# Nanobody variants against a bacterial muconolactone isomerase domain-containing protein

Target sequence: MKFLVLWELELARLSVEVVHAVMRMPEYAKKLTDQGKLEKRYHVVGKHGGAWIYDVSSNEELERMLAMAPVYNYSHYEVYPLAEMETPTEIVQPPEGTAQAEQHGE

Starting nanobody (VHH) sequence: EVQLVESGGGLVQPGRSLTLSCAASGFSVSTYLVGWYRQAPGKQRELVAAILGGYTAYADSVKGRFTISRDNAKNSIYLQMNSLRPEDTALYYCAAADVFMNSDEAYWGQGTQVTVSS

Modelled complex:
Amino acid sequence: MKFLVLWELELARLSVEVVHAVMRMPEYAKKLTDQGKLEKRYHVVGKHGGAWIYDVSSNEELERMLAMAPVYNYSHYEVYPLAEMETPTEIVQPPEGTAQAEQHGE
Amino acid sequence: EVQLVESGGGLVQPGRSLTLSCAASGFSVSTYLVGWYRQAPGKQRELVAAILGGYTAYADSVKGRFTISRDNAKNSIYLQMNSLRPEDTALYYCAAADVFMNSDEAYWGQGTQVTVSS
């Protein structure tokens, strides 16, 4: 399951705690990328934050991954579930284990 | 490729001043969290000062004595160290992190030694 996560540091003030959290973010991101949980990272131009695409198995897993981020308590987060776009007339295997495991009504 | 190169360390007497410089390449100092850490023998590495955008942070042990600054045109950061004490003796590292995490790592310079002794 893929999620677009927009996050931005709260920069009303910079503290030693925020600096320490930011300096640990690369290790957090590398660990999740190596596990296949963090698929893509983009910077949001003009902001101190990112547009990160997580690939996890559940909403609960996503919540754990976000809560583990060193900057979690210093940031604003927005979460957007993503779905694949379906082609109306394509020949494809139905996704395994969906309510649409049979052919779509094409 | 990111590189950080420190300079300006040396041996100084207590109460004197030094300026450390860090030349950055491969990124803009205006968009990263950049700063100075230090490590004395047998101690943990500690934050000294950091800058991000228009915001600064300082360790309590250096407030009022040290000043971090940035020159965007030279892509460099500086640490002005006044009223140096023997306890400021350490290896000083320039450090940078992409707060947007476009990279899998925080970046560190090789360090410059500051020794404060009579």

The site on this muconolactone isomerase domain-containing protein had a helical face (Val16, Val19, Val22, Met23, Pro26, Lys30), a loop from Leu11 to Ser15, and strands bearing Arg41, His43 and Trp52, with His48 on an adjoining loop. In the starting nanobody, CDR1 and framework residues met the helical face, CDR2 lay along the Leu11 loop, and CDR3 reached the strands. Numbering is sequential along each chain and follows no antibody scheme.

All structures and outcomes here were computed, and none was checked by experiment.

## 1. p.Asn102Thr

Asn102 in CDR3 only grazed target Arg41. Replacing it with threonine was predicted to be neutral, so the starting design remained the running best. Thr102 lay against Arg41 and hydrogen-bonded to it through its own backbone, but the closer contact brought no evident advantage.

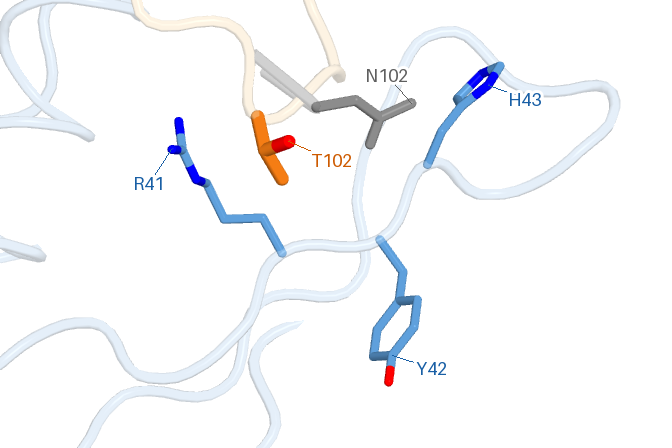
Close-up of p.Asn102Thr, with the old side chain gray, the new one orange, and target Arg41, Tyr42 and His43 blue. Dashes in these pictures mark polar contacts in a single prediction; the text goes by what most predictions agree on, which may be fewer bonds.

## 2. p.Leu52Val

This swap shortened CDR2 Leu52, which rested on target His48. Predicted binding was about the same, and leucine stayed. Valine touched target Leu11 and Leu14 instead, while binder Tyr55 lost its hydrogen bond to the Leu11 backbone. The gains and losses may have cancelled.

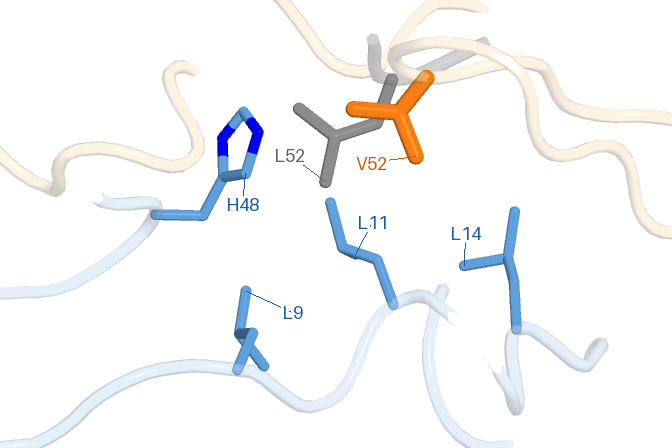
Binder p.Leu52Val beside target Leu9, Leu11, Leu14 and His48.

## 3. p.Phe100Gly

The ring of CDR3 Phe100 lay against target His43, His48 and Gly49. With glycine in its place, predicted binding was far stronger, and this candidate became the running best.

The Gly100 backbone hydrogen-bonded to target His43 and Trp52. Binder Asp98 gained a hydrogen bond to His43, binder Val99 reached target Trp7, and binder Ala106 replaced Ala97 against target Met23. The ring had probably held the loop away from the strands, and removing it let the main chain reach polar partners.

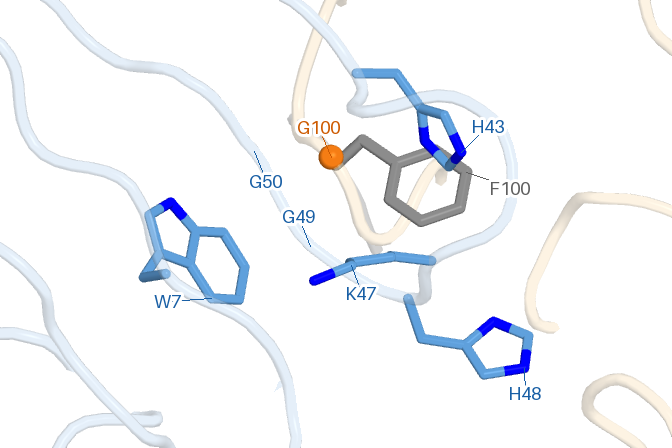
Binder p.Phe100Gly among target Trp7, His43, His48 and Gly49.

## 4. p.Tyr55Arg

Tyr55 in CDR2 contacted target Leu11, Arg13 and Leu14. Arginine left the modelled interface about as good as before and was not kept. It hydrogen-bonded to the backbone of target Leu11 and Ala12 and still touched Leu11 and Arg13, perhaps making up for the lost Leu14 contact.

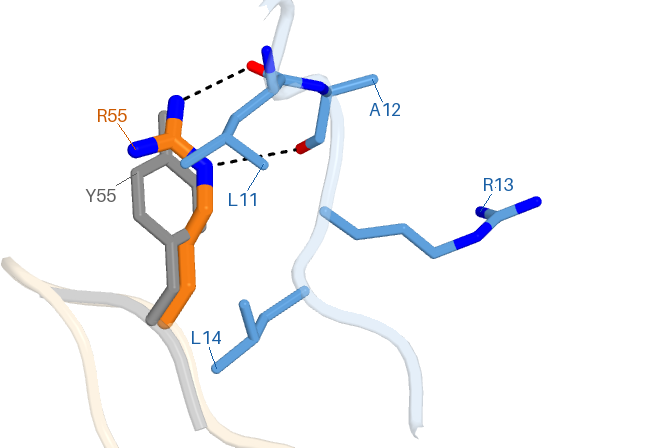
Binder p.Tyr55Arg along target Leu11, Ala12, Arg13 and Leu14.

## 5. p.Met101Ile

Met101 in CDR3 touched target Met25, Pro26 and Trp52, and its backbone hydrogen-bonded to target Arg41. The swap to isoleucine was predicted to be neutral and was set aside. Ile101 kept the backbone bond but lay against target Tyr42 and His43, suggesting that methionine's particular contacts were dispensable.

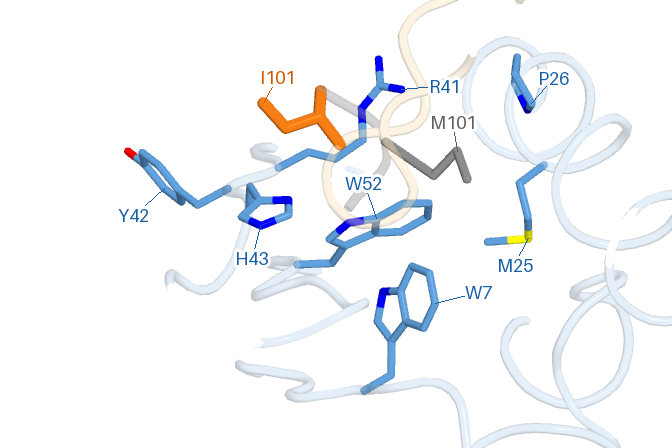
Binder p.Met101Ile with target Met25, Pro26, Arg41, Tyr42, His43 and Trp52.

## 6. p.Thr31Tyr

Thr31 in CDR1 made only marginal contact with target His43. Tyrosine changed predicted binding little, and the running best stood. The ring found no stable partner on the target, as would be expected at the rim of an interface.

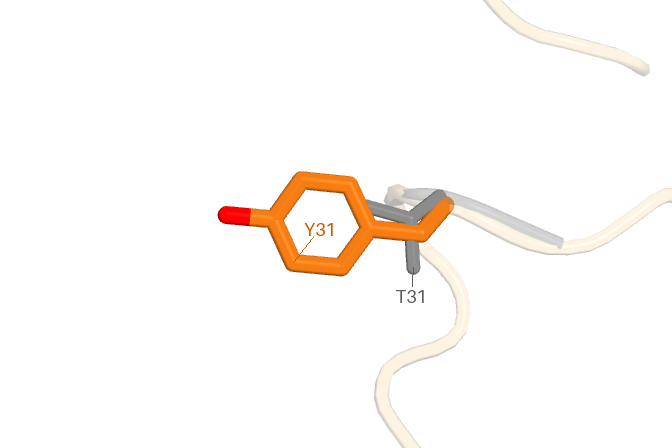
Binder p.Thr31Tyr, with no target residue near enough to draw.

## 7. p.Asn102Val

In the running best, binder Asn102 hydrogen-bonded to the backbone of target His43. The modelled interface held level with valine, which was not adopted. Val102 traded that bond for contact with target Tyr42, so the amide was apparently not essential.

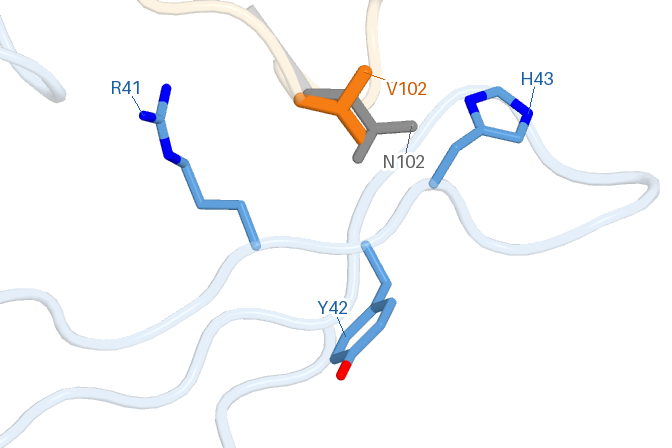
Binder p.Asn102Val next to target Arg41, Tyr42 and His43.

## 8. p.Ala106Pro

Ala106 in CDR3 sat against target Met23. Proline was predicted to be beneficial and joined Gly100 in the running best.

Pro106 also touched Met23. Elsewhere, the binder's Val99 backbone took over from Asp98 in hydrogen-bonding to target His43, while binder Leu33 and Asp104 lost contact with target Met23 and Lys30, respectively. A slightly larger residue may have seated the loop better, but these mixed changes do not clearly explain the gain.

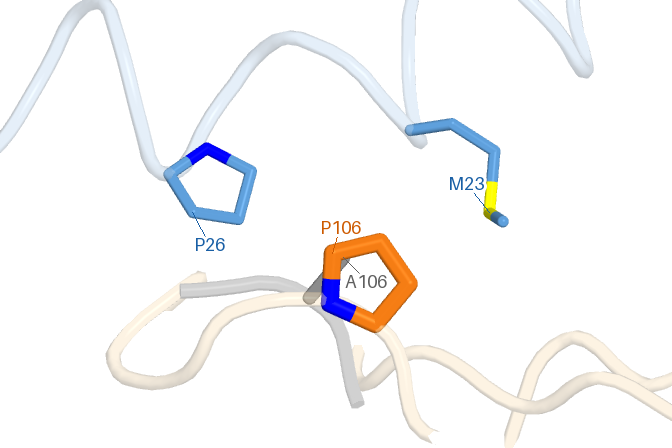
Binder p.Ala106Pro facing target Met23 and Pro26.

## 9. p.Tyr55Arg

With Pro106 present, binder Tyr55 touched target Leu11, Ala12 and Leu14. Arginine was again predicted to be neutral, and tyrosine stayed. Arg55 bonded to the Leu11 and Ala12 backbone and touched target Leu11 and Arg13, while binder Asp104 gained a salt bridge with target Arg41. Exposed polar bonds compete with water, which may have limited their value.

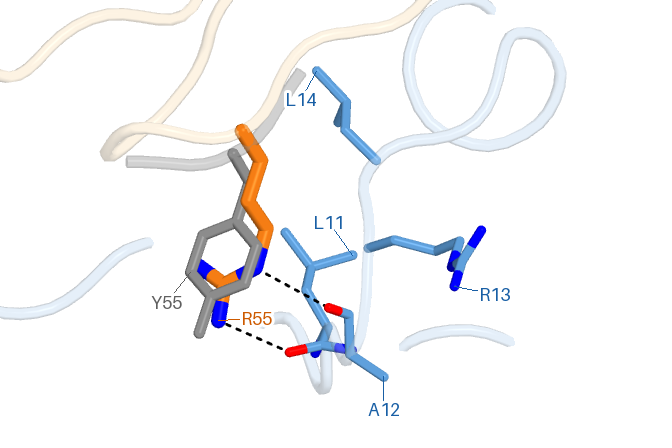
Binder p.Tyr55Arg beside the target loop from Leu11 to Leu14.

## 10. p.Tyr55Lys

Lysine next replaced the same tyrosine, removing the ring from target Leu11, Ala12 and Leu14. Predicted binding hardly moved, and the running best was unchanged. Lys55 hydrogen-bonded to the Ala12 backbone, and binder Asp104 again paired with target Arg41. The position seemed to accept various long side chains with polar tips.

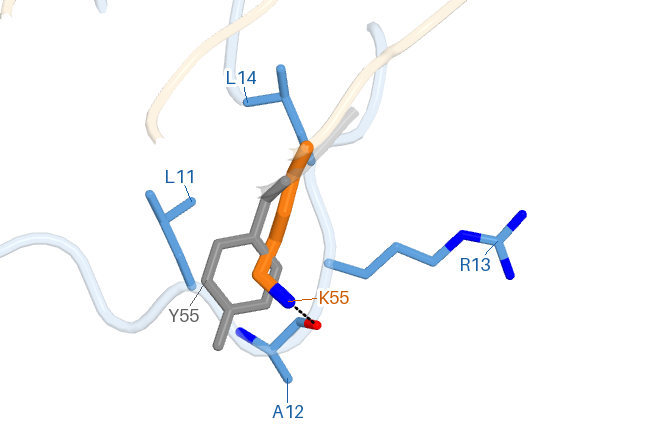
Binder p.Tyr55Lys near target Leu11, Ala12, Arg13 and Leu14.

## 11. p.Met101Gly

Binder Met101 now lay against target Tyr42 and His43, with its backbone bonded to target Arg41. The modelled interface improved with glycine, and the swap was carried forward.

Gly101 itself only brushed target Arg41, His43 and Trp52, but neighbouring Gly100 gained a backbone-to-backbone hydrogen bond with His43. Binder Leu33 and Tyr55 also regained target Met23 and Arg13, respectively. The benefit was probably indirect, since glycine allows backbone angles that methionine and isoleucine disfavor.

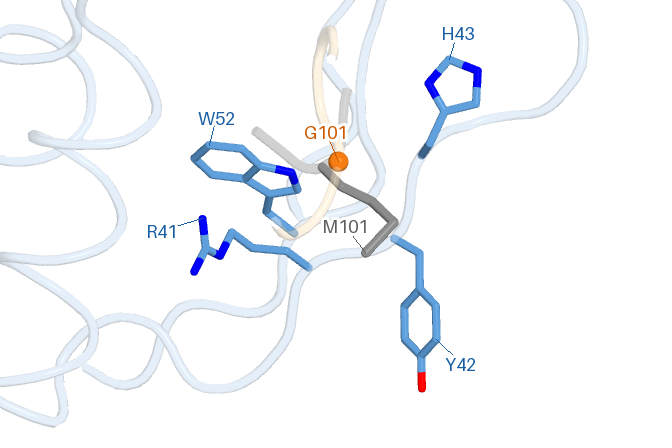
Binder p.Met101Gly with target Arg41, Tyr42, His43 and Trp52.

## 12. p.Ala97Phe

Ala97 in CDR3 scarcely reached target Val22 and Met23. With phenylalanine, predicted binding was weaker, so alanine was retained.

The ring contacted both residues and target Pro26. Among other shifts, however, binder Leu33 lost target Met23, and binder Tyr55 lost its bond to the target Leu11 backbone. The added bulk likely displaced neighbours that had fitted well.

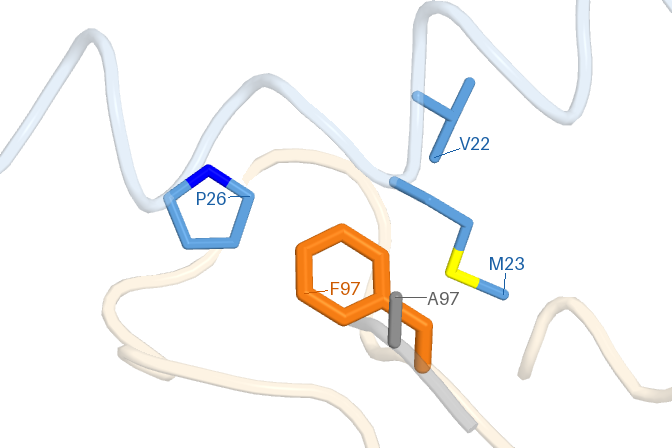
Binder p.Ala97Phe facing target Val22, Met23 and Pro26.

## 13. p.Thr56Leu

Thr56 in CDR2 skimmed target Leu14. Leucine was predicted to be neutral and was not kept. Its contact with Leu14 was just as faint, so the extra hydrophobic surface apparently went unused.

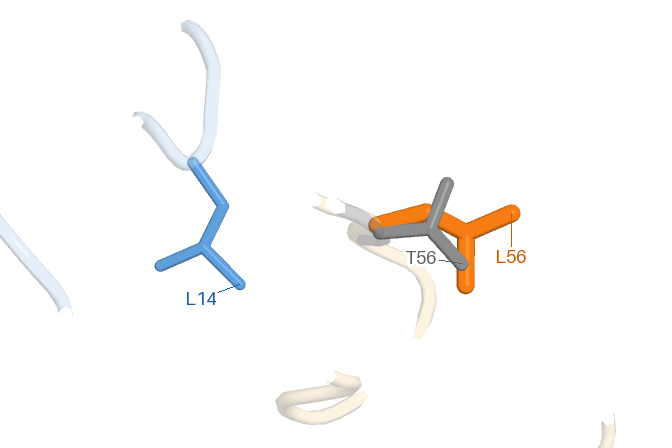
Binder p.Thr56Leu near target Leu14.

## 14. p.Pro106Thr

Binder Pro106 by now touched target Met23 and Pro26. The modelled interface neither improved nor deteriorated appreciably with threonine, and proline stayed. Thr106 kept both contacts, while binder Ala97 gained Met23 and binder Tyr55 lost its bond to the target Leu11 backbone. Modest bulk may therefore have mattered more here than proline's rigidity.

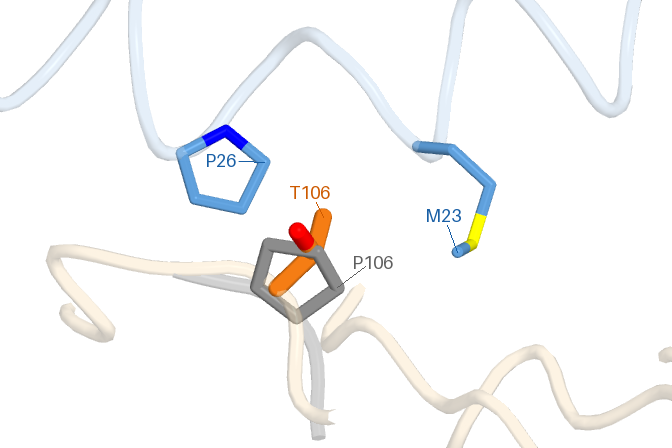
Binder p.Pro106Thr beside target Met23 and Pro26.

## 15. p.Thr56Glu

This candidate put a negative charge in place of binder Thr56, at the fringe of target Leu14. Predicted binding was essentially unchanged, as was the running best. Glutamate also made little contact with Leu14, consistent with a largely solvent-facing position.

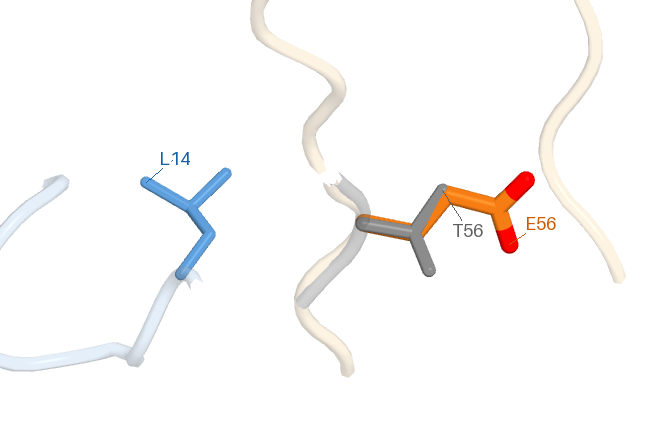
Binder p.Thr56Glu near target Leu14.

## 16. p.Gly100Trp

Binder Gly100 used its backbone to hydrogen-bond with the target His43 backbone and with target Trp52. Tryptophan was predicted to be strongly deleterious, and glycine was retained.

Trp100 rested on His43 and kept the Trp52 bond, but the backbone pairing with His43 disappeared, as did binder Val99's bond to that residue. New contacts elsewhere did not compensate. Like phenylalanine, the large ring probably obstructed close approach of the main chain.

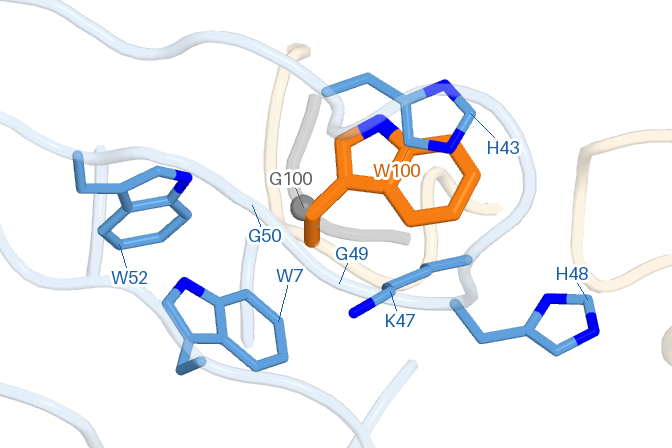
Binder p.Gly100Trp among target Trp7, His43, His48 and Trp52.

## 17. p.Leu52Phe

Binder Leu52 contacted target Leu14 and His48. The modelled interface deteriorated sharply with phenylalanine, and the swap was dropped. Phe52 kept both partners and added target Leu11, so the contacts alone do not explain the result. Since the smaller valine had been tolerated, a rigid ring may have been too bulky for this space.

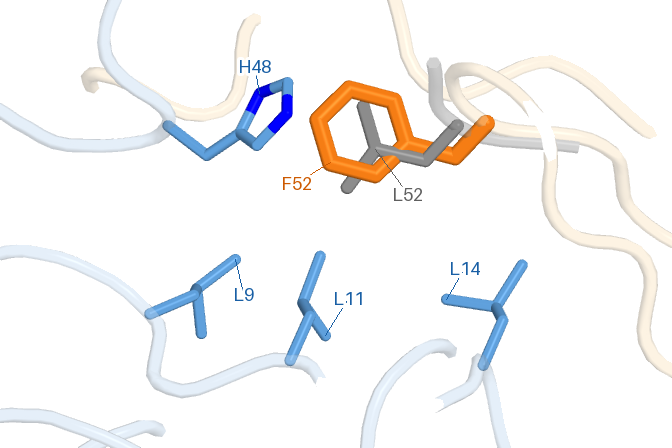
Binder p.Leu52Phe among target Leu9, Leu11, Leu14 and His48.

## 18. p.Leu33Asp

Leu33 in CDR1 covered target Val19, Val22 and Met23. Predicted binding was far weaker with aspartate, so leucine stayed.

Asp33 gave up those contacts for a hydrogen bond to target His48. Nearby, binder Leu52 lost His48, and binder Tyr55 lost its bond to the target Leu11 backbone. The likely cost was lost hydrophobic burial, compounded by placing a charge beside a nonpolar patch.

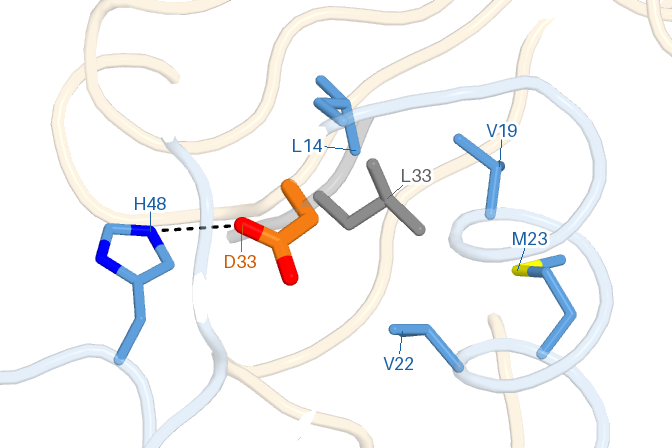
Binder p.Leu33Asp with target Leu14, Val19, Val22, Met23 and His48.

## 19. p.Ile51Leu

Ile51 in CDR2 had only glancing contact with target Leu14. Its isomer leucine was predicted to be neutral and was not adopted. The contact stayed marginal, suggesting that this side chain contributed little directly.

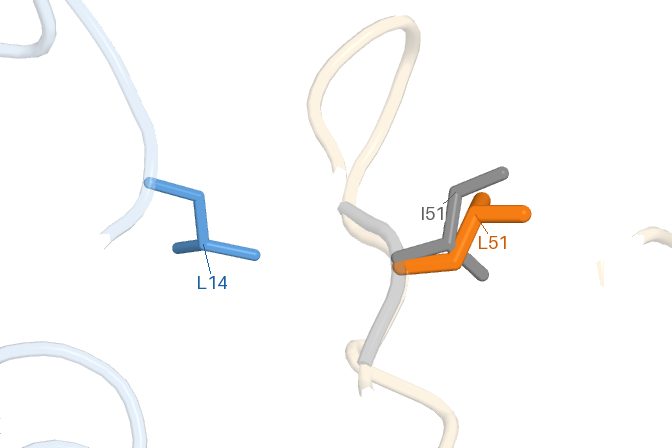
Binder p.Ile51Leu near target Leu14.

## The overall best design

The best candidate was p.Phe100Gly/p.Met101Gly/p.Ala106Pro. Its predicted binding was far stronger than that of the start, and its interface was modelled with confidence.

Final sequence: EVQLVESGGGLVQPGRSLTLSCAASGFSVSTYLVGWYRQAPGKQRELVAAILGGYTAYADSVKGRFTISRDNAKNSIYLQMNSLRPEDTALYYCAAADVGGNSDEPYWGQGTQVTVSS

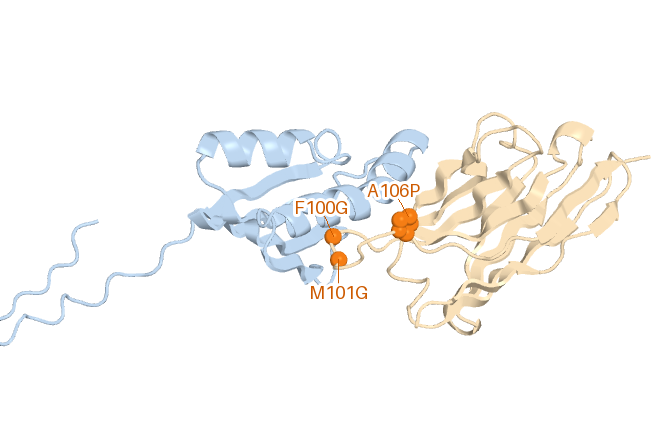
The whole final complex, with the target pale blue, the binder pale orange, and the side chains that differ from the start as orange spheres.

## What this target wants from a binder

At the target's strands, the predictions favored backbone contact over side-chain bulk. Glycines at binder positions 100 and 101 appeared to let CDR3 lie close, with the Val99 and Gly100 backbone bonding to target His43, and Gly100 also to target Trp52. Target Arg41 was held by the backbone of binder residues 102 and 103 and by a salt bridge from Asp104, which was never varied.

On the helical face, the models favored hydrophobic Leu33 over target Val19, Val22 and Met23, a small residue at binder position 97, and proline or threonine at 106. Binder Tyr37, Leu47, Ala50 and Trp108 also met this face but were not tested. Near the target's Leu11 loop, binder position 52 suited leucine or valine, while 55 accepted tyrosine, arginine or lysine. Swaps at binder positions 31, 51, 56 and 102 made little difference.

The predictions argued against a negative charge at binder position 33 and against aromatic rings at 52, 97 and 100, even where a ring touched more of the target.